Recognition of a DUF2635 domain-containing protein by an antibody Fv

The target, a DUF2635 domain-containing protein from Gammaproteobacteria: IGASMTQAVTVRPVQGRLILMPERDFQPVPAEGVLVERNAFYARAIKQGDLEVVPDAPAATPVPAV

The starting antibody Fv: VH: QVQLQESGPGLVKPSETLSLTCTVSGGSSPFSDEDWGWIRQPPGKGLEWIGSIFAAEITKYNPSLKSRVTISVDTSKNQFSLKMNSMTAADTAVYYCARIEVIGLEDPSPEPVFYFDYWGQGTLVTVSS VL: QSALTQPPSVSGAPGQRVAISCTGSSADGGPLHGFHWYQQLPRTAPKLLIYGNTERASGVPDRFSGSQSGTSASLVITGLQPEDEADYFCQSLRVGESGFVFGTGTKVTVL

Predicted complex (target, then binder):
Amino acid sequence: IGASMTQAVTVRPVQGRLILMPERDFQPVPAEGVLVERNAFYARAIKQGDLEVVPDAPAATPVPAV
Amino acid sequence: QVQLQESGPGLVKPSETLSLTCTVSGGSSPFSDEDWGWIRQPPGKGLEWIGSIFAAEITKYNPSLKSRVTISVDTSKNQFSLKMNSMTAADTAVYYCARIEVIGLEDPSPEPVFYFDYWGQGTLVTVSS
Amino acid sequence: QSALTQPPSVSGAPGQRVAISCTGSSADGGPLHGFHWYQQLPRTAPKLLIYGNTERASGVPDRFSGSQSGTSASLVITGLQPEDEADYFCQSLRVGESGFVFGTGTKVTVL
């Protein structure tokens, strides 16, 4: 029932916050952001205002095939 | 207010597996959204973190114990459990379960770090022949 | 992984100030993030006293205060009272595989 949606999301800390990633040996979320699995841990951190989602960069326009 | 209660055998023979369960009641948040840990304390000695489970999914263990420890959850019963293989006399201790939390009481919000805000009363496990 | 170092005991008369240090070794790997303190009265479970270096848990009197500098933290009890006689443990989180680390514990005796 608590199965996570397996979407990945890029998150970064809200300014002045420190968030440690338990699945990555408690490494801090870097200020520029990091890709994480969208699970209940990170969903909670976003909801509490400790992390924010970084919008993906626009995909590059596909280069036409030769 | 959340309450935690350890249950399991108080006596374990050497080389056997310890199995403890923590039953959680109360609280305002769903069990599977919370973070839980096991800590032990040999008689008259200090506290040692055994391991934790975050958001019912992510397990981390003390590296000195990792090869013989498993933490699991049963979200339908609001329980999380500890199994520790190959018990020896050195494993005699009071075993505590605890909630891991971050609480922001005032602005600015405190650093979101991990600490143990509620503890069970502890259960003594003696390893003896 | 080494425990955080605390003095084994401190003592003071009622009304006095005592301080308990909690020191991590820089040789033990990654940085420590956040220092927390627990009070353990005889034959009871630990109870959260201070979290986030300086924040008092609900119901904790303001004679308890915490501070942090580098890899060290301090718990100060002013106006020492007989009910403060207990064991006190610090705790932090070490980045890397070590995770949660506790201090060695300090027995506070009220004379």
């Amino acid at each position: 029932i608590g199965a996570s949606m397996t979407q990945a999301v890029t998150v970064r800390p809200v300014q002045g916050r420190l968030i440690l990633m338990p699945e990555r040996d408690f490494q801090p979320v870097p200020a520029e952001g990091v890709l994480v699995e969208r699970n209940a841990f990170y969903a909670r951190a976003i909801k509490q205002g400790d992390l924010e989602v970084v919008p993906d960069a626009p995909a590059a326009t596909p280069v036409p095939a030769v | 207010q959340v309450q935690l209660q350890e249950s399991g055998p108080g006596l374990v023979k050497p080389s056997e597996t310890l199995s403890l369960t923590c039953t959680v009641s109360g609280g305002s948040s769903p069990f599977s959204d919370e973070d839980w840990g096991w800590i032990r304390q040999p008689p008259g000695k200090g506290l040692e973190w055994i391991g934790s489970i975050f958001a019912a999914e992510i397990t981390k263990y003390n590296p000195s114990l990792k090869s013989r420890v498993t933490i699991s959850v049963d979200t339908s019963k609001n329980q999380f459990s500890l199994k520790m293989n190959s018990m020896t006399a050195a494993d005699t201790a009071v075993y505590y379960c605890a909630r891991i939390e971050v609480i922001g009481l005032e602005d600015p919000s405190p650093e979101p770090v991990f600490y143990f805000d509620y503890w069970g009363q502890g259960t003594l496990v003696t390893v003896s022949s | 992984q080494s425990a955080l170092t605390q003095p084994p005991s401190v003592s003071g008369a009622p009304g006095q100030r005592v301080a308990i240090s909690c020191t991590g070794s820089s040789a033990d790997g990654g940085p420590l993030h956040g220092f927390h303190w627990y009070q353990q009265l005889p034959r009871t479970a630990p109870k959260l006293l201070i979290y986030g270096n300086t924040e008092r848990a609900s119901g904790v009197p303001d004679r308890f205060s915490g501070s942090q500098s580098g890899t060290s933290a301090s718990l100060v009890i002013t106006g020492l009272q007989p009910e403060d006689e207990a064991d006190y443990f610090c705790q932090s989180l070490r980045v890397g595989e070590s995770g949660f680390v506790f201090g060695t514990g300090t027995k506070v005796t009220v004379l």

Numbering is sequential along each chain. Binder residues are labelled heavy or light, and all others belong to the target. Every structure and binding effect here comes from computation, not measurement.

The site combines loops bearing L18, L20, P22 and F26 with a helix bearing A40 and F41. Charged residues accompany this hydrophobic surface: in the starting design, R44 forms a salt bridge with heavy D35, and D25 forms one with heavy K60. Each variant is built on and compared with the current lead, initially the starting design.

The first variant changes A to F at heavy position 55 and H to W at light position 33. The alanine rests against A40 and F41, the histidine against L18 and L20. All told, the variant is predicted to bind far more weakly. No reliable arrangement of the complex emerges, so crowding by either larger ring is only a possibility.

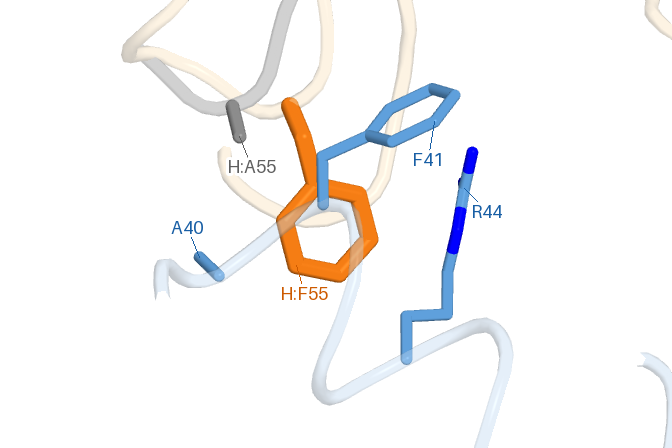
A to F at heavy 55, with the old side chain gray, the new one orange, and target A40, F41 and R44 blue. These views use one predicted model apiece and draw its polar contacts as dashes; the discussion ignores those that don't recur across predictions.

F to R at heavy position 114 replaces a ring lying against L20, F26 and F41. Predicted binding is worse than that of the current lead. The arginine only grazes L20 and F41, and light H33 and light L93 each lose a leucine contact. A charged group probably suits this hydrophobic patch poorly.

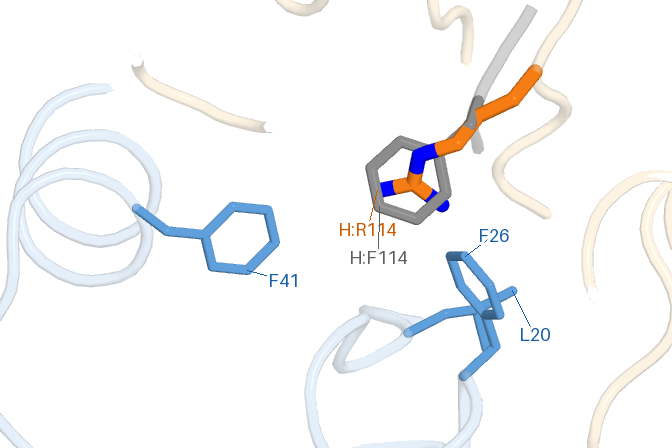
F to R at heavy 114, with target L20, F26 and F41.

A to G at heavy position 55 comes with E to P at light position 97. The alanine contacts A40 and F41, while the glutamate brushes D25. Binding-wise, the modelled variant is improved, and it becomes the current lead. The glycine hardly meets the helix, but the proline and heavy K60 now sit against D25. Extra room at the helix or a stiffer light-chain loop could be responsible; the two effects cannot be separated.

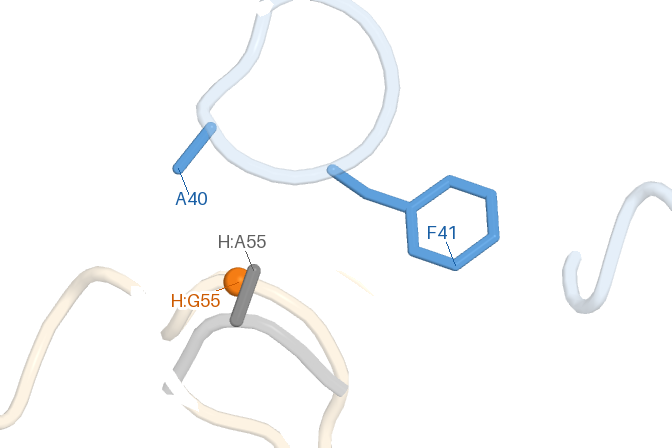
A to G at heavy 55, with target A40 and F41.

G to L at light position 99 adds a side chain where the glycine just reaches F26. Computed against the current lead, the outcome is strongly negative for binding. The leucine finds no lasting partner, and the backbone hydrogen bond between light G96 and D25 disappears. The loop may need glycine's small size or conformational freedom to keep its shape.

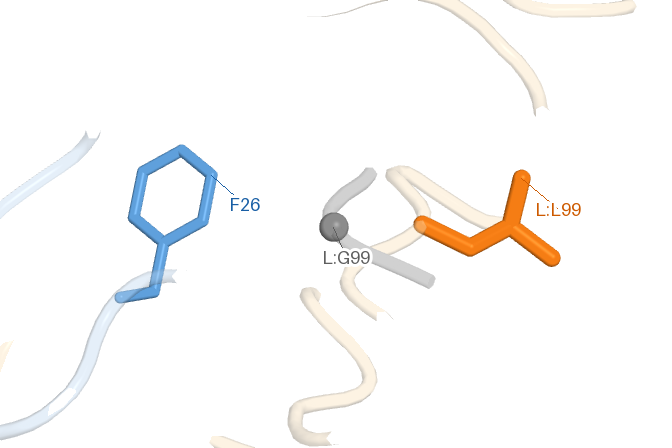
G to L at light 99, with target F26.

The next variant pairs E to F at heavy position 106 with A to P at light position 57. The glutamate skims R17, and the alanine has no stable target contact. All told, the variant is expected to bind about as well as the current lead, which is retained. Neither new residue engages the target steadily, suggesting that both lie outside the working interface.

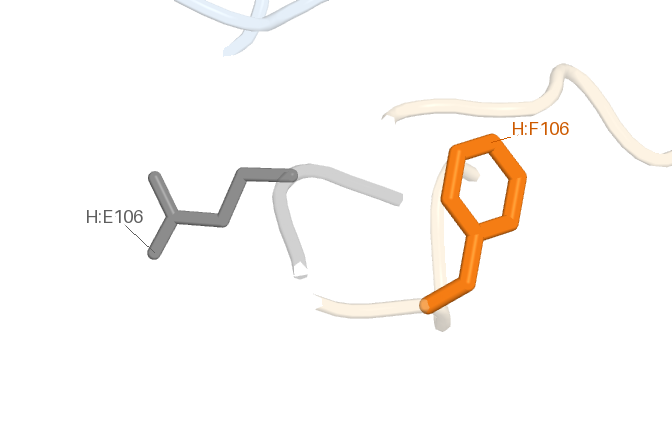
E to F at heavy 106, with the old binder overlaid on the new pose and no target residue near enough to draw.

D to W at heavy position 35 replaces the salt-bridge partner of R44. Predicted binding is far worse than that of the current lead. The tryptophan reaches F41, but the salt bridge goes, along with the backbone hydrogen bond from heavy D33 to R44 and the contact of heavy F54 with F41. Aromatic surface apparently cannot repay the loss of these interactions.

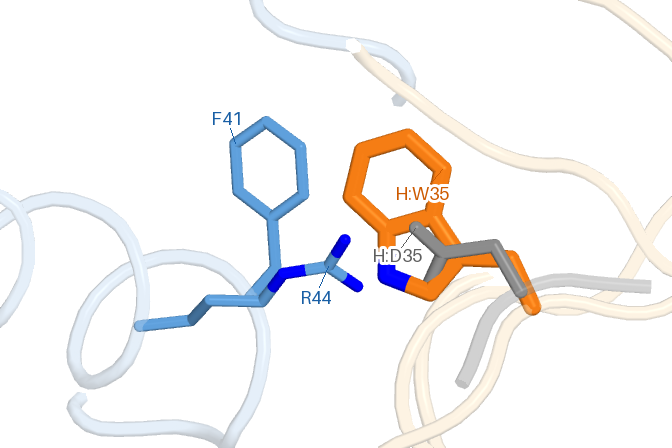
D to W at heavy 35, with target F41 and R44.

G to R at heavy position 104 accompanies V to P at light position 95. The glycine lightly touches R17 and D50, and the valine lies against Q27. Binding-wise, the modelled variant is essentially unchanged and is not kept. The arginine forms a salt bridge with D50 and a hydrogen bond to the L18 backbone, but presses against the like-charged R17. The proline meets F26, while light P97 leaves D25. Gains and costs may cancel.

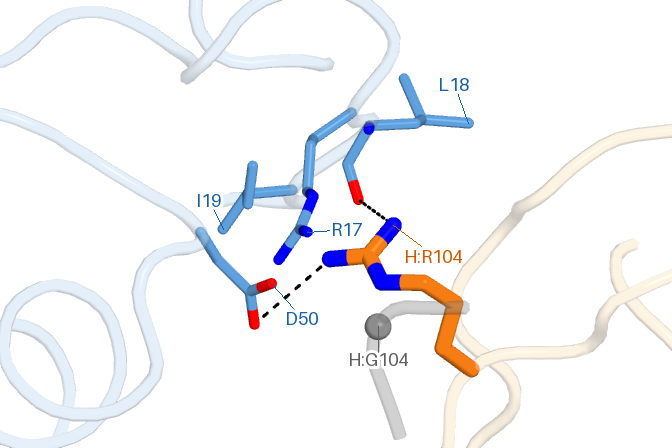
G to R at heavy 104, with target R17, L18, I19 and D50.

F to W at heavy position 114 and L to W at light position 93 alter residues that now contact L20 and F26, respectively. Computed against the current lead, the outcome is strongly negative for binding. The complex cannot be modelled with confidence, so no contacts explain the loss, though two indole rings may exceed the available space.

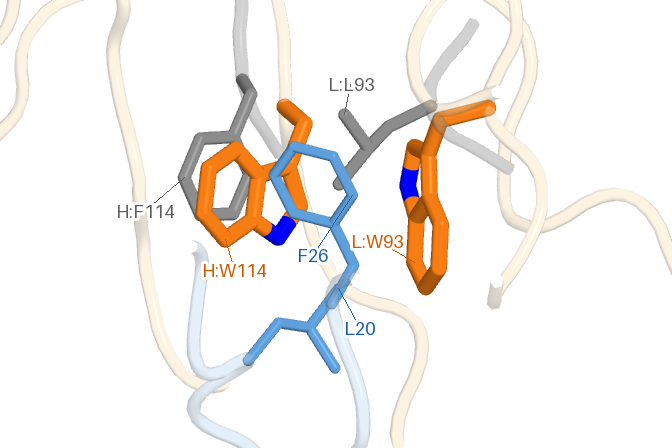
F to W at heavy 114 and L to W at light 93, with target L20 and F26.

Another variant changes L to I at light position 93 and G to P at light position 99. The leucine rests on F26, which the glycine only brushes. All told, the variant is predicted to bind more weakly. The proline takes up contact with F26, while the isoleucine leaves it and merely grazes L20. Either the altered branching or the constrained backbone could disturb the fit.

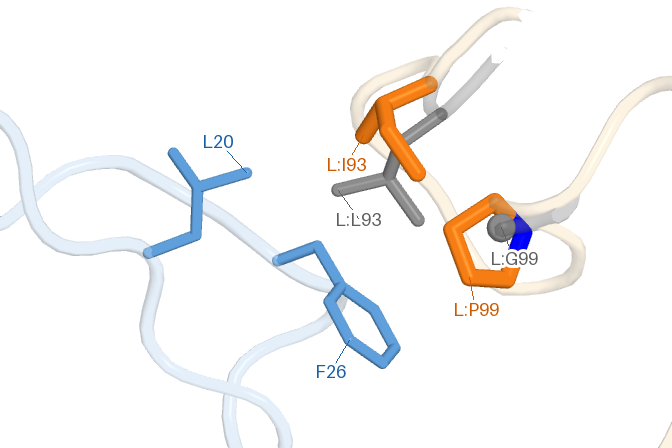
L to I at light 93 and G to P at light 99, with target L20 and F26.

F to P at light position 100 replaces a residue in marginal contact with F26. Predicted binding is worse than that of the current lead. The proline settles against F26, and heavy F114 shifts from L20 to F26. The old ring may support neighbouring loops even though it scarcely meets the target.

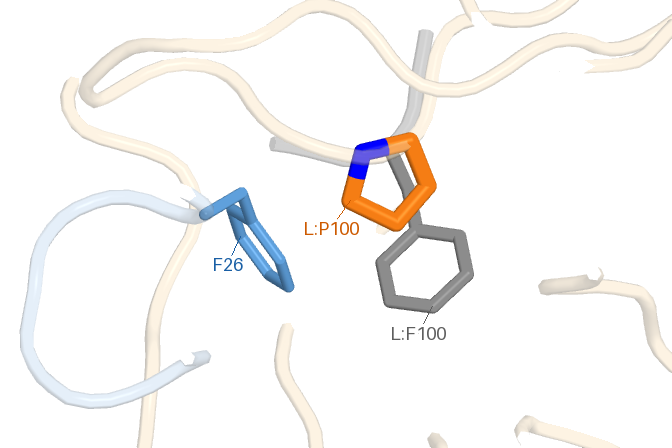
F to P at light 100, with target F26.

G to Y at heavy position 55 is combined with F to N at heavy position 114. The glycine skims A40 and F41, and the phenylalanine contacts L20. Binding-wise, the modelled variant is severely impaired. The tyrosine lies against N39 and F41, but heavy F54 loses F41, heavy I58 loses P22, and the asparagine hardly reaches L20. Displaced neighbours and lost hydrophobic packing may both contribute.

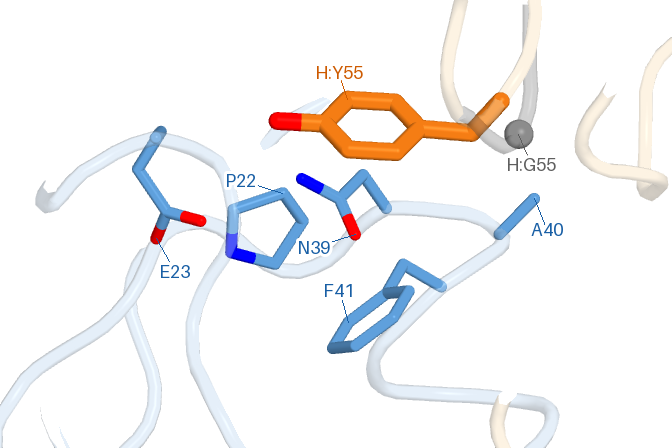
G to Y at heavy 55, with target P22, E23, N39, A40 and F41.

L to Q at light position 93 changes the leucine beside F26 on its own. Computed against the current lead, the outcome is strongly negative for binding. The glutamine contacts both L20 and F26, while heavy K60 stops packing against D25. Burying an amide among nonpolar groups probably costs hydrogen bonds to water that nothing replaces.

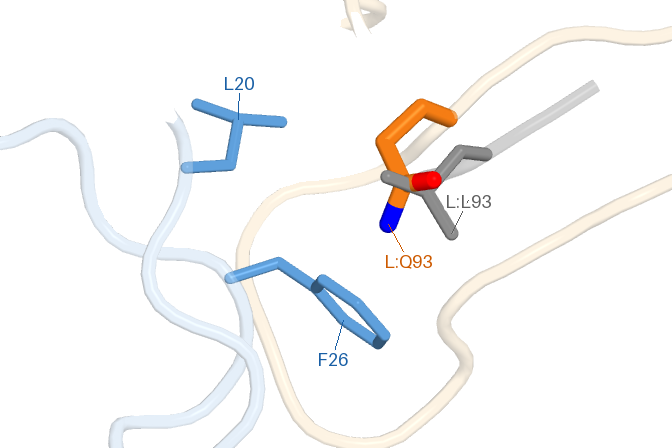
L to Q at light 93, with target L20 and F26.

G to A at heavy position 55 comes with F to D at heavy position 114. The glycine just reaches A40 and F41, and the ring sits on L20. All told, the variant is expected to bind more weakly. The alanine regains its original helix contacts, but the aspartate only brushes L20 and F26. Charge in this patch is a likely cost, as with arginine, although the alanine may contribute.

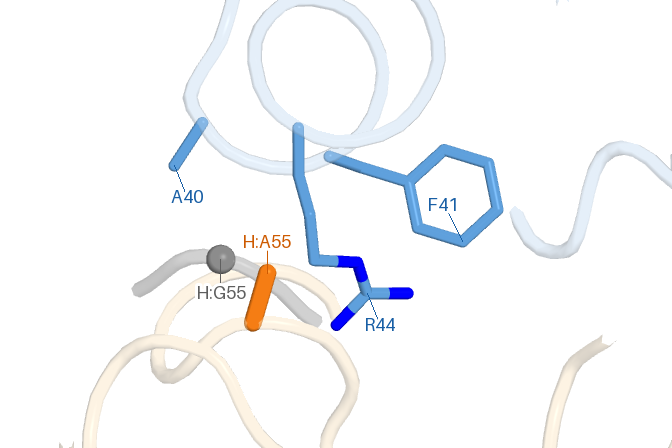
G to A at heavy 55, with target A40, F41 and R44.

E to F at heavy position 106, where the glutamate skims R17, now appears alone. Predicted binding is on par with that of the current lead, which stays. The phenylalanine makes no persistent target contact, so the glutamate's slight touch on R17 seems to matter little.

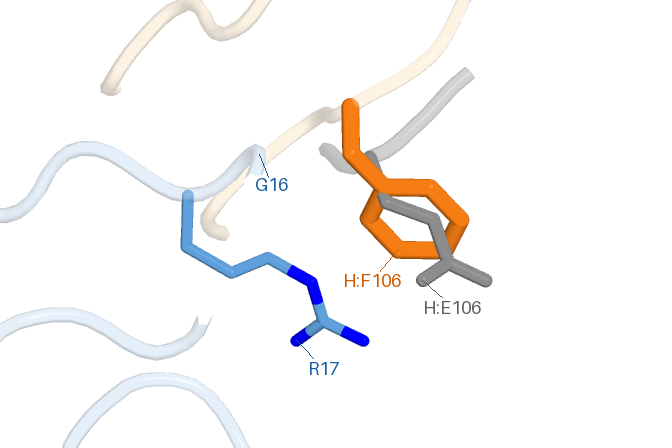
E to F at heavy 106, with target G16 and R17.

E to Y at heavy position 106 is paired with G to N at light position 96. The glutamate grazes R17, and the glycine shares a backbone hydrogen bond with D25. Binding-wise, the modelled variant is impaired. The tyrosine lies against R17, but the backbone bond is lost, and heavy K60 and light P97 no longer pack against D25. Since heavy 106 tolerates phenylalanine, the asparagine is the likelier cause, though it is not tested alone.

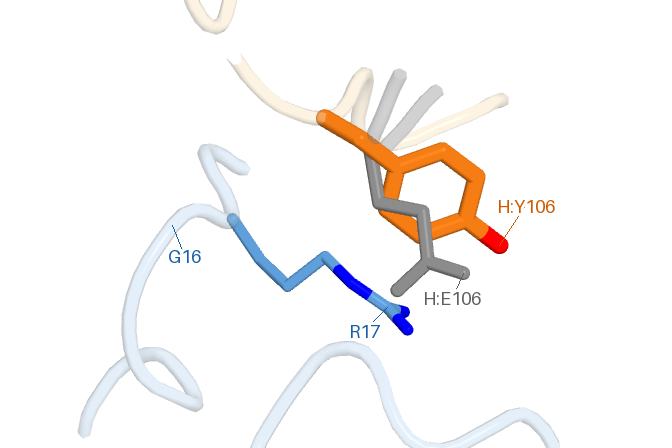
E to Y at heavy 106, with target G16 and R17.

The next variant changes E to Q at heavy position 34 and F to V at heavy position 54. The glutamate brushes R44, while the phenylalanine spans P22, F26 and F41. Computed against the current lead, the outcome is negative for binding. The glutamine remains marginal, and the valine keeps P22 and F41 but misses F26. Its shorter reach is a plausible cause, though the lost charge may also count.

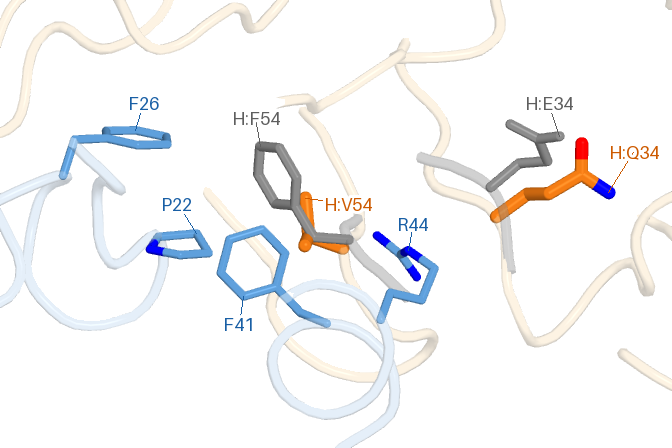
F to V at heavy 54 and E to Q at heavy 34, with target P22, F26, F41 and R44.

P to G at heavy position 110 accompanies P to Q at heavy position 112. The first proline lightly touches G16, R17 and L18, and the second rests on L18. All told, the variant is predicted to bind more strongly, and it becomes the current lead. Both new residues form backbone-to-backbone hydrogen bonds with L18. The glutamine also contacts I19 and hydrogen-bonds to the L20 backbone. Proline lacks an amide hydrogen and restricts the chain, so these mutations together probably free the loop to pair with the target.

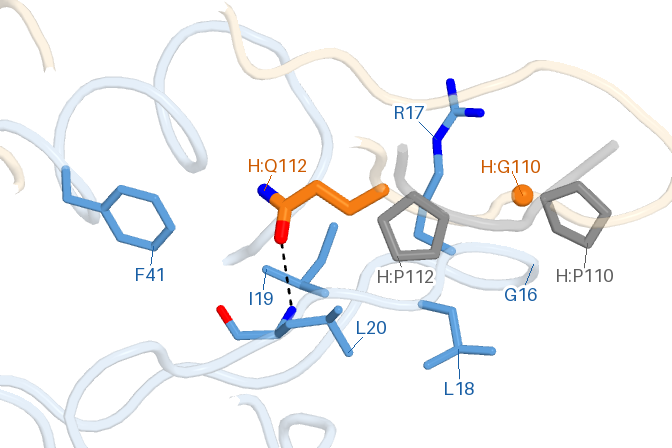
P to Q at heavy 112 and P to G at heavy 110, with target G16 through L20 and F41.

G to T at heavy position 104 replaces a glycine that now has no stable target contact. Predicted binding is better than that of the current lead, and the mutation is kept. The threonine sits against D50 and hydrogen-bonds to it. A small, neutral hydroxyl side chain probably satisfies this carboxylate without the repulsion from R17 that arginine would face.

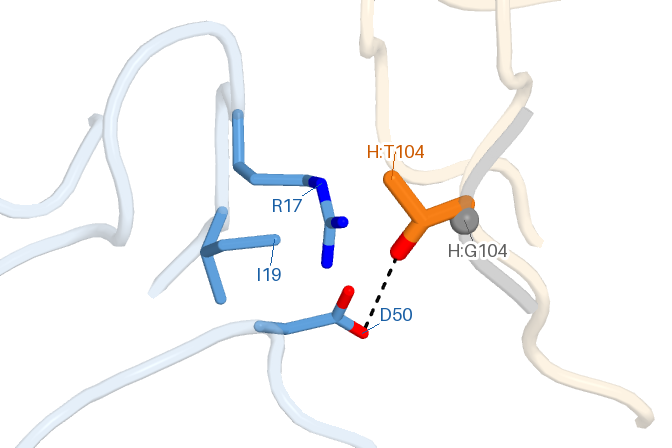
G to T at heavy 104, with target R17, I19 and D50.

This variant is the best overall and is predicted to bind far more strongly than the start. It carries heavy G55, heavy T104, heavy G110, heavy Q112 and light P97.

Its sequence: VH: QVQLQESGPGLVKPSETLSLTCTVSGGSSPFSDEDWGWIRQPPGKGLEWIGSIFGAEITKYNPSLKSRVTISVDTSKNQFSLKMNSMTAADTAVYYCARIEVITLEDPSGEQVFYFDYWGQGTLVTVSS VL: QSALTQPPSVSGAPGQRVAISCTGSSADGGPLHGFHWYQQLPRTAPKLLIYGNTERASGVPDRFSGSQSGTSASLVITGLQPEDEADYFCQSLRVGPSGFVFGTGTKVTVL

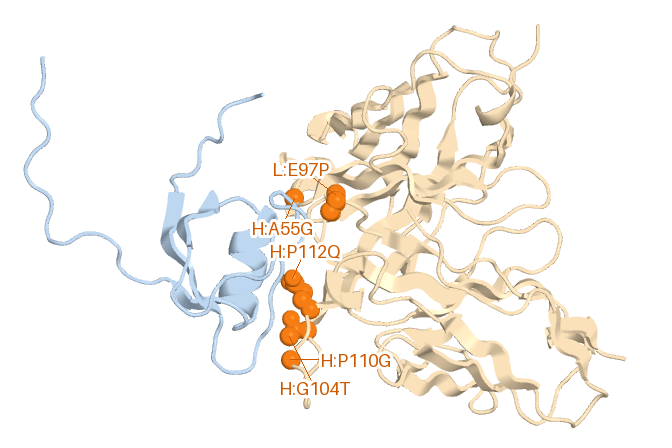
The final complex, with the target pale blue, the binder pale orange and side chains that differ from the start as orange spheres.

The predictions favor a closely fitted hydrophobic centre over L20, P22, F26 and F41, made of phenylalanines at heavy 54 and heavy 114 and leucine at light 93. Around it, they favor aspartate at heavy 35 for R44 and threonine at heavy 104 for D50, with heavy K60, light G96 and light P97 gathered at D25. Along L18 to L20 they favor backbone hydrogen bonding, supplied jointly by heavy G110 and heavy Q112. Heavy 106 appears to offer little.

The predictions disfavor charged or polar side chains in the hydrophobic centre, loss of the R44 salt bridge, and replacement of light G99, light F100 and probably light G96. They also argue against larger rings at heavy 55, heavy 114, light 33 and light 93, although that evidence comes only from paired mutations.